# Mutating a minibinder against a rubrerythrin diiron-binding domain

A surface that mixes oily side chains with charged ones poses a double problem: a binder must cover the first kind while finding partners for the second. This site, on a bacterial rubrerythrin diiron-binding domain-containing protein, spread both kinds across helices and a long loop.

Target: MMPDHNIVDQLSIAYKTEISGYFFYNTAAIMVGDDKGKNIFSHLAKEELDHIRVISRIADSVKNGMGWIGYEEALREGVASQKGLPIFQGENDLIKRLEKNQTDVNAVAIAIENEESAVDFYSRLLKEAKTPVEKVVLTNFLEMEKGHLKILRWEAESLGKTGFWCGDMEYSVEKERE

Starting minibinder, 77 residues: MIQTEAHYRAFLYDAGSDNPLTDEEVYRMLTSDAEEASDEDVRTRLRILRAWKEAKPETSALIDEAIAELEAELARR

Computed backbone of the complex, before any changes:
Amino acid sequence: MMPDHNIVDQLSIAYKTEISGYFFYNTAAIMVGDDKGKNIFSHLAKEELDHIRVISRIADSVKNGMGWIGYEEALREGVASQKGLPIFQGENDLIKRLEKNQTDVNAVAIAIENEESAVDFYSRLLKEAKTPVEKVVLTNFLEMEKGHLKILRWEAESLGKTGFWCGDMEYSVEKERE
Amino acid sequence: MIQTEAHYRAFLYDAGSDNPLTDEEVYRMLTSDAEEASDEDVRTRLRILRAWKEAKPETSALIDEAIAELEAELARR
């Protein structure tokens, strides 16, 4: 009845990926000159940080034989005293790619790839989830990453069509099309 | 091997944000696997920790402990 060992290993991968994204989004926020773009990337960085906290707390709970805890509970309990979780990566590939082409369009393109990978990752992990708590937590992650992707795709379109950031944190299909 | 100027700037940007990393998170991130890190990487982590301490005037003893731990690691090499 214990959680699948594979899911624990996957949480470690998720943790490393979220950390890379967090530092990328902060770096992108620094690079972008437009305040709307700064707000978008800063918001995404804060969301990634919340994910890091939740993942590390859940992983700690599972390693201690306690099972998964809910998203809001994990977030409120805050700092996880994680042993054995990779905390800091050496070189950040997302940042390296940004440094090679320091434009708003490239920053958004890199961000979109990052979020597409996250959506794919959490989608696959959700299919393997066993318990109601696991399913709820992974659904939350998946929907948040899908929301990030929608925001970024809207901004990519705005930059491409007008040369300007939209800055809207809430995507509206009717607004965009109409 | 690491420690781009970008990472240093990202930590300082975070320190000024409205929901920054905690001192414990910074400690965990920067002391993790330090014995396997290059001399240059460890020195960069120290640079970040010292800047973090300056950016947040009231930091926990954990930041001082992290600095001491990394200084000891370099001294052993």
């Amino acid at each position: 009845m214990m959680p699948d060992h594979n899911i624990v290993d996957q949480l470690s991968i998720a943790y490393k990926t979220e950390i890379s994204g967090y530092f990328f989004y902060n770096t992108a926020a620094i690079m972008v000159g437009d305040d709307k773009g700064k707000n978008i990337f800063s918001h995404l960085a804060k969301e990634e940080l919340d994910h890091i906290r939740v993942i590390s707390r859940i992983a700690d709970s599972v390693k201690n034989g306690m099972g998964w805890i809910g998203y809001e509970e994990a977030l409120r309990e805050g700092v996880a005293s994680q042993k054995g979780l990779p905390i800091f990566q050496g070189e950040n590939d997302l940042i390296k790619r940004l440094e090679k082409n320091q434009t708003d369009v490239n920053a958004v393109a890199i961000a979109i790839e990052n979020e597409e990978s996250a959506v794919d990752f959490y989608s696959r992990l959700l299919k393997e989830a066993k318990t109601p708590v696991e399913k709820v937590v992974l659904t939350n992650f998946l929907e948040m990453e899908k929301g990030h992707l929608k925001i970024l795709r809207w901004e990519a379109e705005s930059l491409g069509k007008t040369g300007f950031w939209c800055g809207d944190m809430e995507y509206s299909v009717e607004k965009e099309r109409e | 091997m690491i420690q781009t100027e970008a990472h240093y700037r990202a930590f300082l940007y975070d320190a000024g944000s409205d929901n920054p990393l905690t001192d414990e998170e910074v400690y965990r991130m920067l002391t993790s696997d330090a014995e396997e890190a290059s001399d240059e990487d460890v020195r960069t982590r120290l640079r970040i920790l010292r800047a973090w301490k300056e950016a947040k005037p009231e930091t926990s003893a954990l930041i001082d402990e992290a600095i001491a731990e990394l200084e000891a690691e370099l001294a052993r090499r």

Every structure and effect described here was predicted by computer, with nothing measured in a laboratory. Each round mutated the best binder so far, called the template, and was judged against it.

## Round 1: A10->L

Binder A10, in the first helix, rested against target F23. According to the structural model, A10->L greatly decreased binding. The variant could not be placed reliably on the target, perhaps because leucine needed more room than was available.

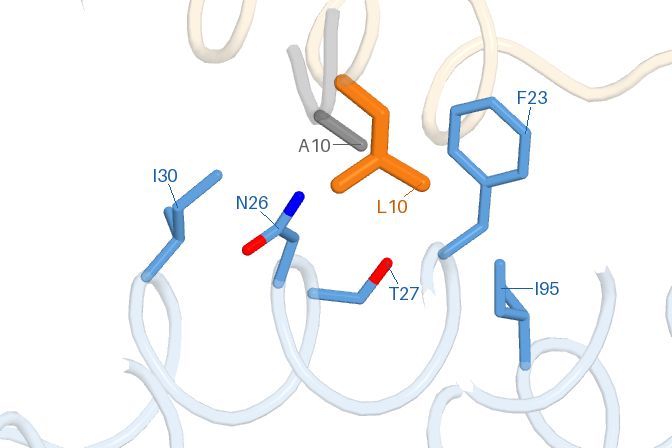
A10->L near target F23 and N26, with the old side chain gray, the new one orange and target residues blue. Here and below, any dashes link polar atoms that lie close in one sampled model; the text counts only contacts that most of the models share.

## Round 2: A10->S

The same alanine beside target F23 became serine. This helped predicted binding, and the variant became the template.

Serine kept the F23 contact and hydrogen-bonded to target N26, while binder D14, S17 and N19 gained polar contacts with target K46. A hydroxyl probably suited this spot by adding a bond with little bulk.

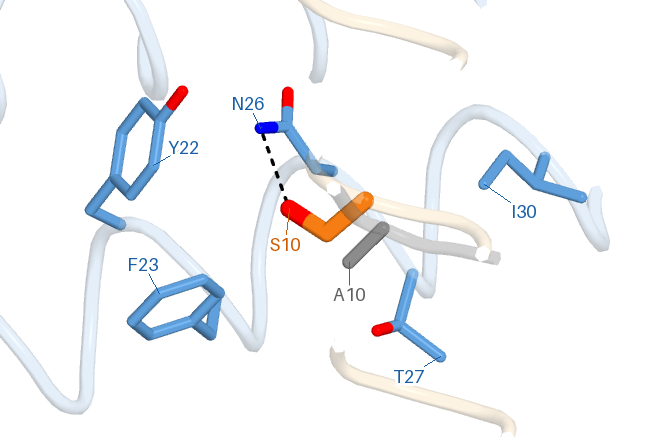
A10->S beside target F23 and N26.

## Round 3: S10->N

Binder S10, touching target F23 and bonded to N26, became asparagine. This made for a far worse predicted binder, so serine stayed.

Asparagine hydrogen-bonded to target N26, T27 and the F23 backbone, but binder D14 and S17 lost their links to target K46. Accommodating a larger side chain may have cost more than the local bonds repaid.

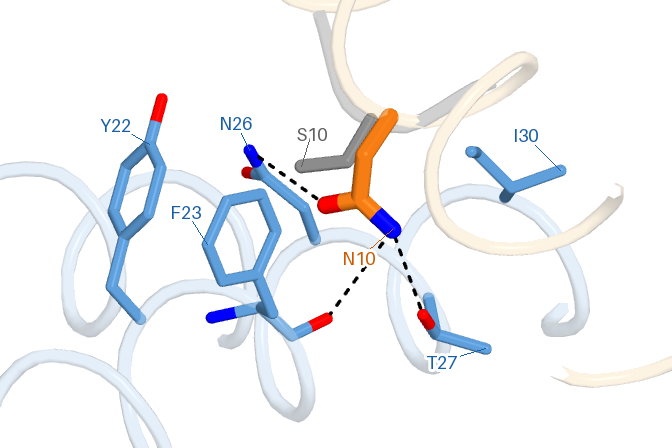
S10->N among target F23, N26 and T27.

## Round 4: D14->S and D33->N

Binder D14 hydrogen-bonded to target Y22 and formed a salt bridge with K46, while binder D33 only grazed the target's loop. With D14->S and D33->N, the template was roughly matched in predicted binding and stayed in place.

Binder S14 still bonded to target Y22, and N33 had no lasting contact. The binder shifted, gaining contact with target T27 and losing some with N92 and I95, changes that may have balanced out.

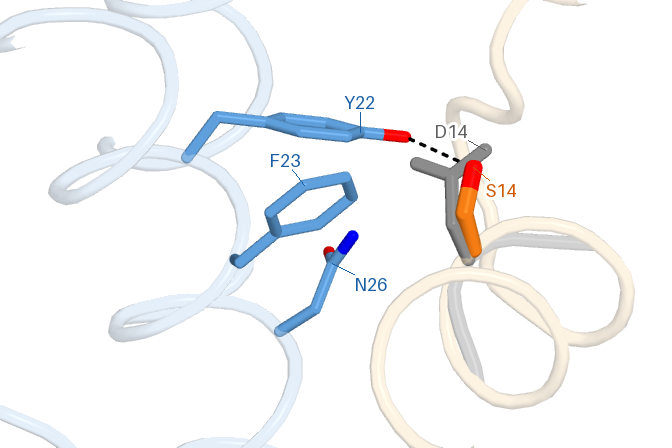
D14->S near target Y22, with the old binder laid onto the new pose.

## Round 5: Y13->F and L21->M

Binder Y13 lay against target N26, A29 and I30 and hydrogen-bonded to S42; the binder's loop residue L21 touched target L49. In the model, Y13->F with L21->M increased binding, and both were carried forward.

Phenylalanine kept the same neighbors without the hydrogen bond, and methionine still met L49. Binder E24 and E25 gained contacts with target V79 and A80, respectively. Nonpolar packing may have improved, but neither mutation could be credited alone.

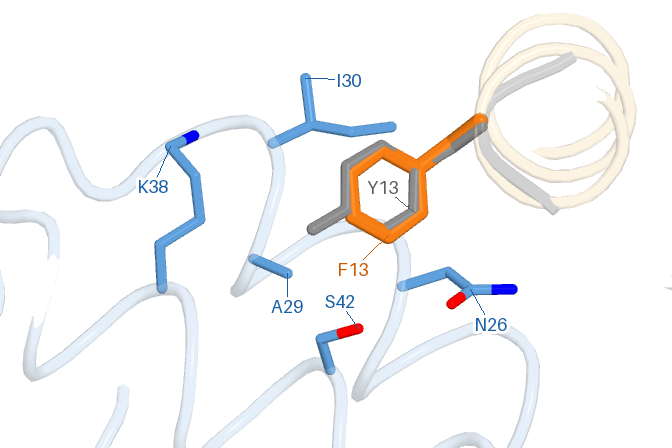
Y13->F beside target N26, A29, I30 and S42.

## Round 6: R28->L

Binder R28, in the second helix, leaned on target V79. When evaluated, R28->L hurt predicted binding and was dropped.

Leucine touched target V79 and S81, but hydrogen bonds from binder S10 to target N26 and from binder E25 to target A80 disappeared. Arginine may have helped seat the wider interface.

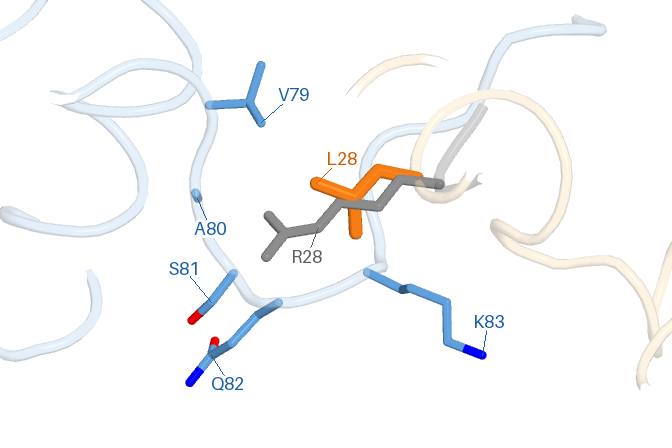
R28->L near target V79 and S81.

## Round 7: S10->I and E25->I

Binder S10 met target F23 and N26. Binder E25, in the second helix, formed a salt bridge with target R53 and contacted V79 and A80. Isoleucine at both positions made for a much poorer predicted binder, and the template was kept.

No dependable complex emerged. Crowding at position 10, the lost charge at 25, or both could have been responsible.

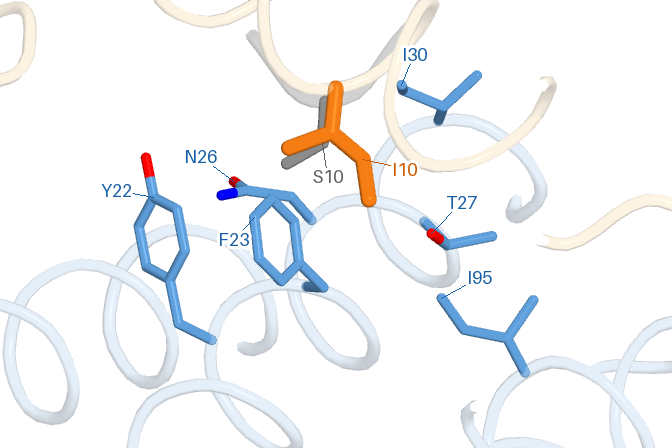
S10->I near target F23, N26 and T27.

## Round 8: A6->D

Binder A6, in the first helix, touched target I95. Against A6->D, the template remained by far the better predicted binder.

Aspartate still touched I95, so the contacts did not explain the drop. One possibility was the cost of stripping water from a charge beside a hydrophobic residue.

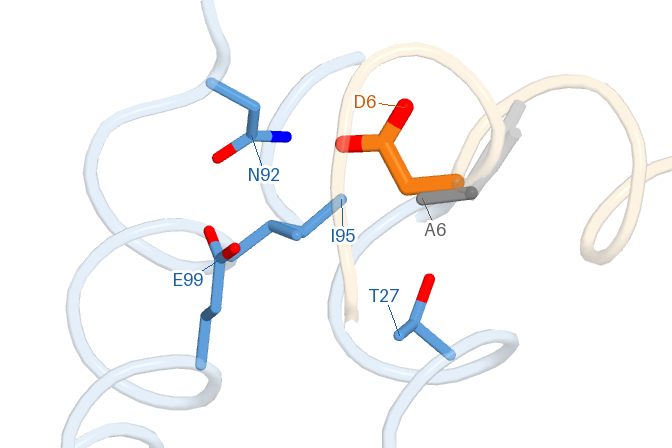
A6->D near target I95 and E99.

## Round 9: A6->V and R28->N

Binder A6 and R28 rested on target I95 and V79, respectively. According to the model, A6->V with R28->N sharply decreased binding, and neither was kept.

The binder's placement became uncertain. Branched valine may have crowded its neighbor, or asparagine may have lacked arginine's reach and charge.

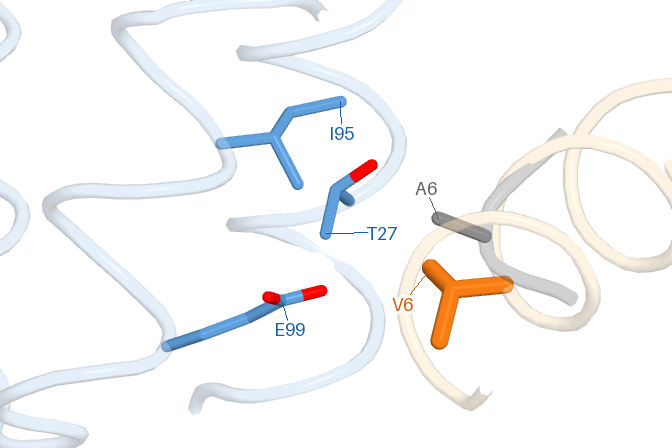
A6->V near target T27, I95 and E99.

## Round 10: E25->R

Binder E25 paired with target R53 and hydrogen-bonded to the A80 backbone. E25->R badly hurt predicted binding and was discarded.

The model found no convincing arrangement, plausibly because an attraction to R53 had become a repulsion.

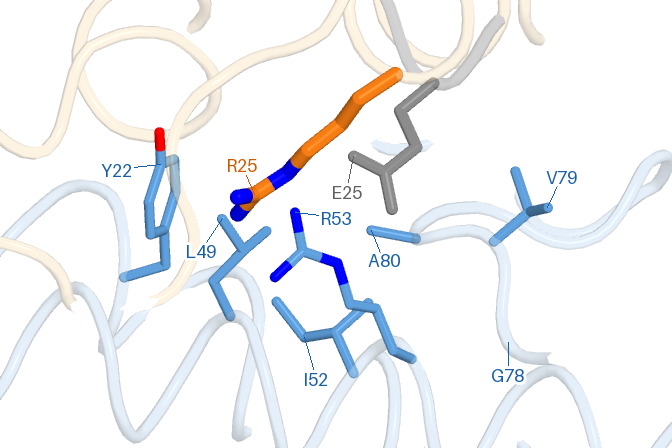
E25->R near target R53 and A80, with the variant laid onto the template's pose.

## Round 11: F11->I and D14->W

Binder F11 lay against target F23, and binder D14 engaged target Y22 and K46. Together, F11->I and D14->W made for a far weaker predicted binder and were set aside.

No new contacts could be trusted. Losing an aromatic partner for F23 or forcing tryptophan into a polar spot could each have contributed.

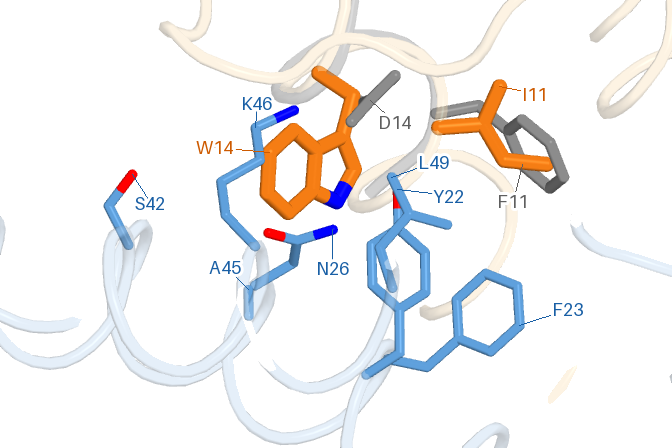
F11->I and D14->W near target Y22, F23 and K46, with the variant laid onto the template's pose.

## Round 12: H7->Y

Binder H7, in the first helix, contacted target F23 and F88. Compared with H7->Y, the template was expected to bind far better, so histidine stayed.

The variant had no well-defined position. Even among aromatic neighbors, tyrosine may have been too long.

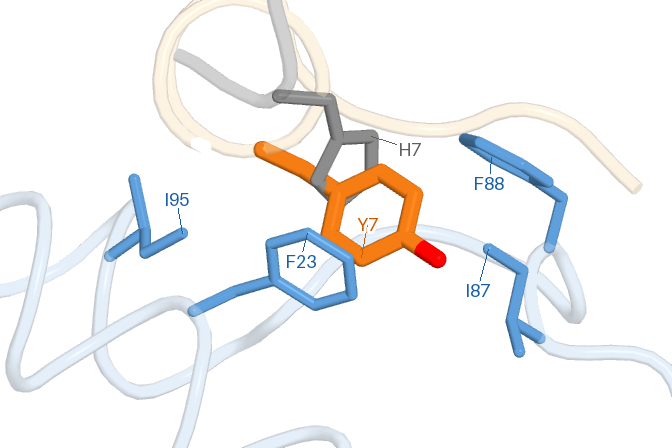
H7->Y near target F23 and F88, with the variant laid onto the template's pose.

## Round 13: E25->Q

Binder E25, the partner of target R53, became glutamine, similar in shape but neutral. Modelled binding decreased steeply, and glutamate was retained.

The complex was again uncertain. Together with E25->R, this suggested that the negative charge itself mattered.

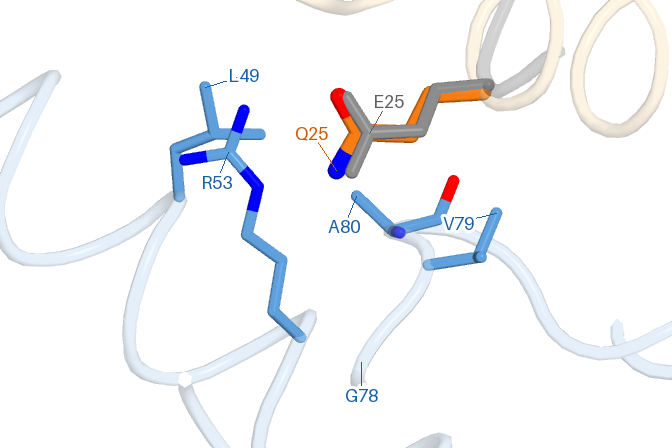
E25->Q near target R53 and V79, with the variant laid onto the template's pose.

## Round 14: Q3->F

Binder Q3, in the N-terminal loop, touched target E91, N92 and I95 and bonded to the N92 backbone. Q3->F helped predicted binding and entered the template.

Phenylalanine itself only brushed target F23. The binder shifted, bringing its M1 onto target I19 and F23 and its I2 onto target G90, while its H7 left target F88 and its E25 lost contacts with target V79 and A80. The benefit was probably indirect, arising from the resettled N-terminus.

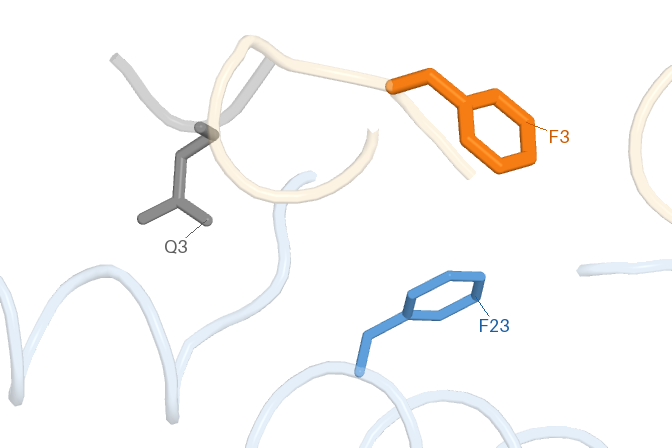
Q3->F near target F23, with the old binder laid onto the new pose.

## Round 15: R28->E

Binder R28 now formed a salt bridge with target D60, touched V79 and bonded to the S81 backbone. R28->E made for a far worse predicted binder and was rejected.

Glutamate reached target S81 and the Q82 backbone, but the salt bridge vanished and binder S32 no longer packed against target I87. Reversing the charge near D60 was a likely cause.

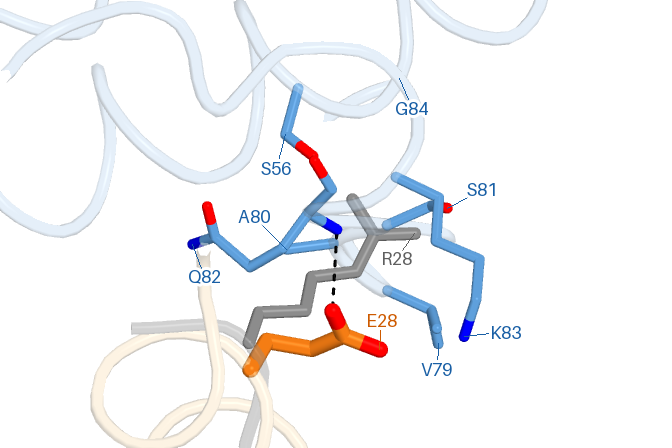
R28->E near target V79, S81 and Q82.

## What this target wants

The best design came from round 14. It carried Q3->F, A10->S, Y13->F and L21->M, and was predicted to bind far better than the start, with a confidently modelled interface.

Final binder: MIFTEAHYRSFLFDAGSDNPMTDEEVYRMLTSDAEEASDEDVRTRLRILRAWKEAKPETSALIDEAIAELEAELARR

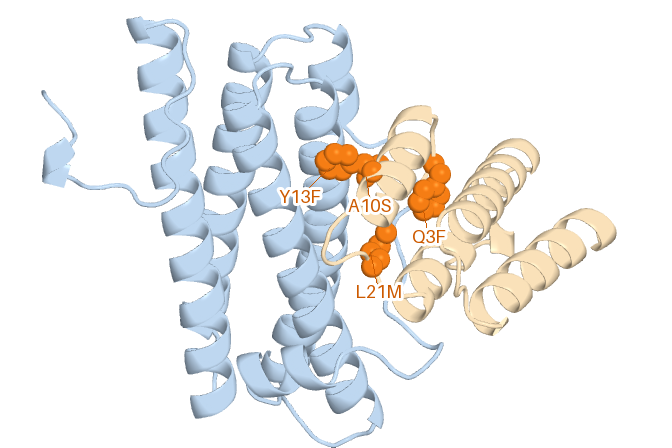
The final complex, with the target pale blue, the binder pale orange and the mutated side chains as orange spheres.

The predictions favored surrounding target F23 with binder M1, H7, S10, F11 and M29. They preferred small residues on the first helix: alanine at 6 against target I95, and serine at 10 bonding to target N26. Phenylalanine at 13 and methionine at 21 were favored as a pair, and phenylalanine at 3 apparently helped indirectly. On the second helix, they favored complementary charges, with binder E25 facing target R53 and binder R28 facing target D60.

The predictions argued against larger side chains at binder position 10, aspartate at 6, tyrosine at 7, and removing or reversing the charge at 25 or 28.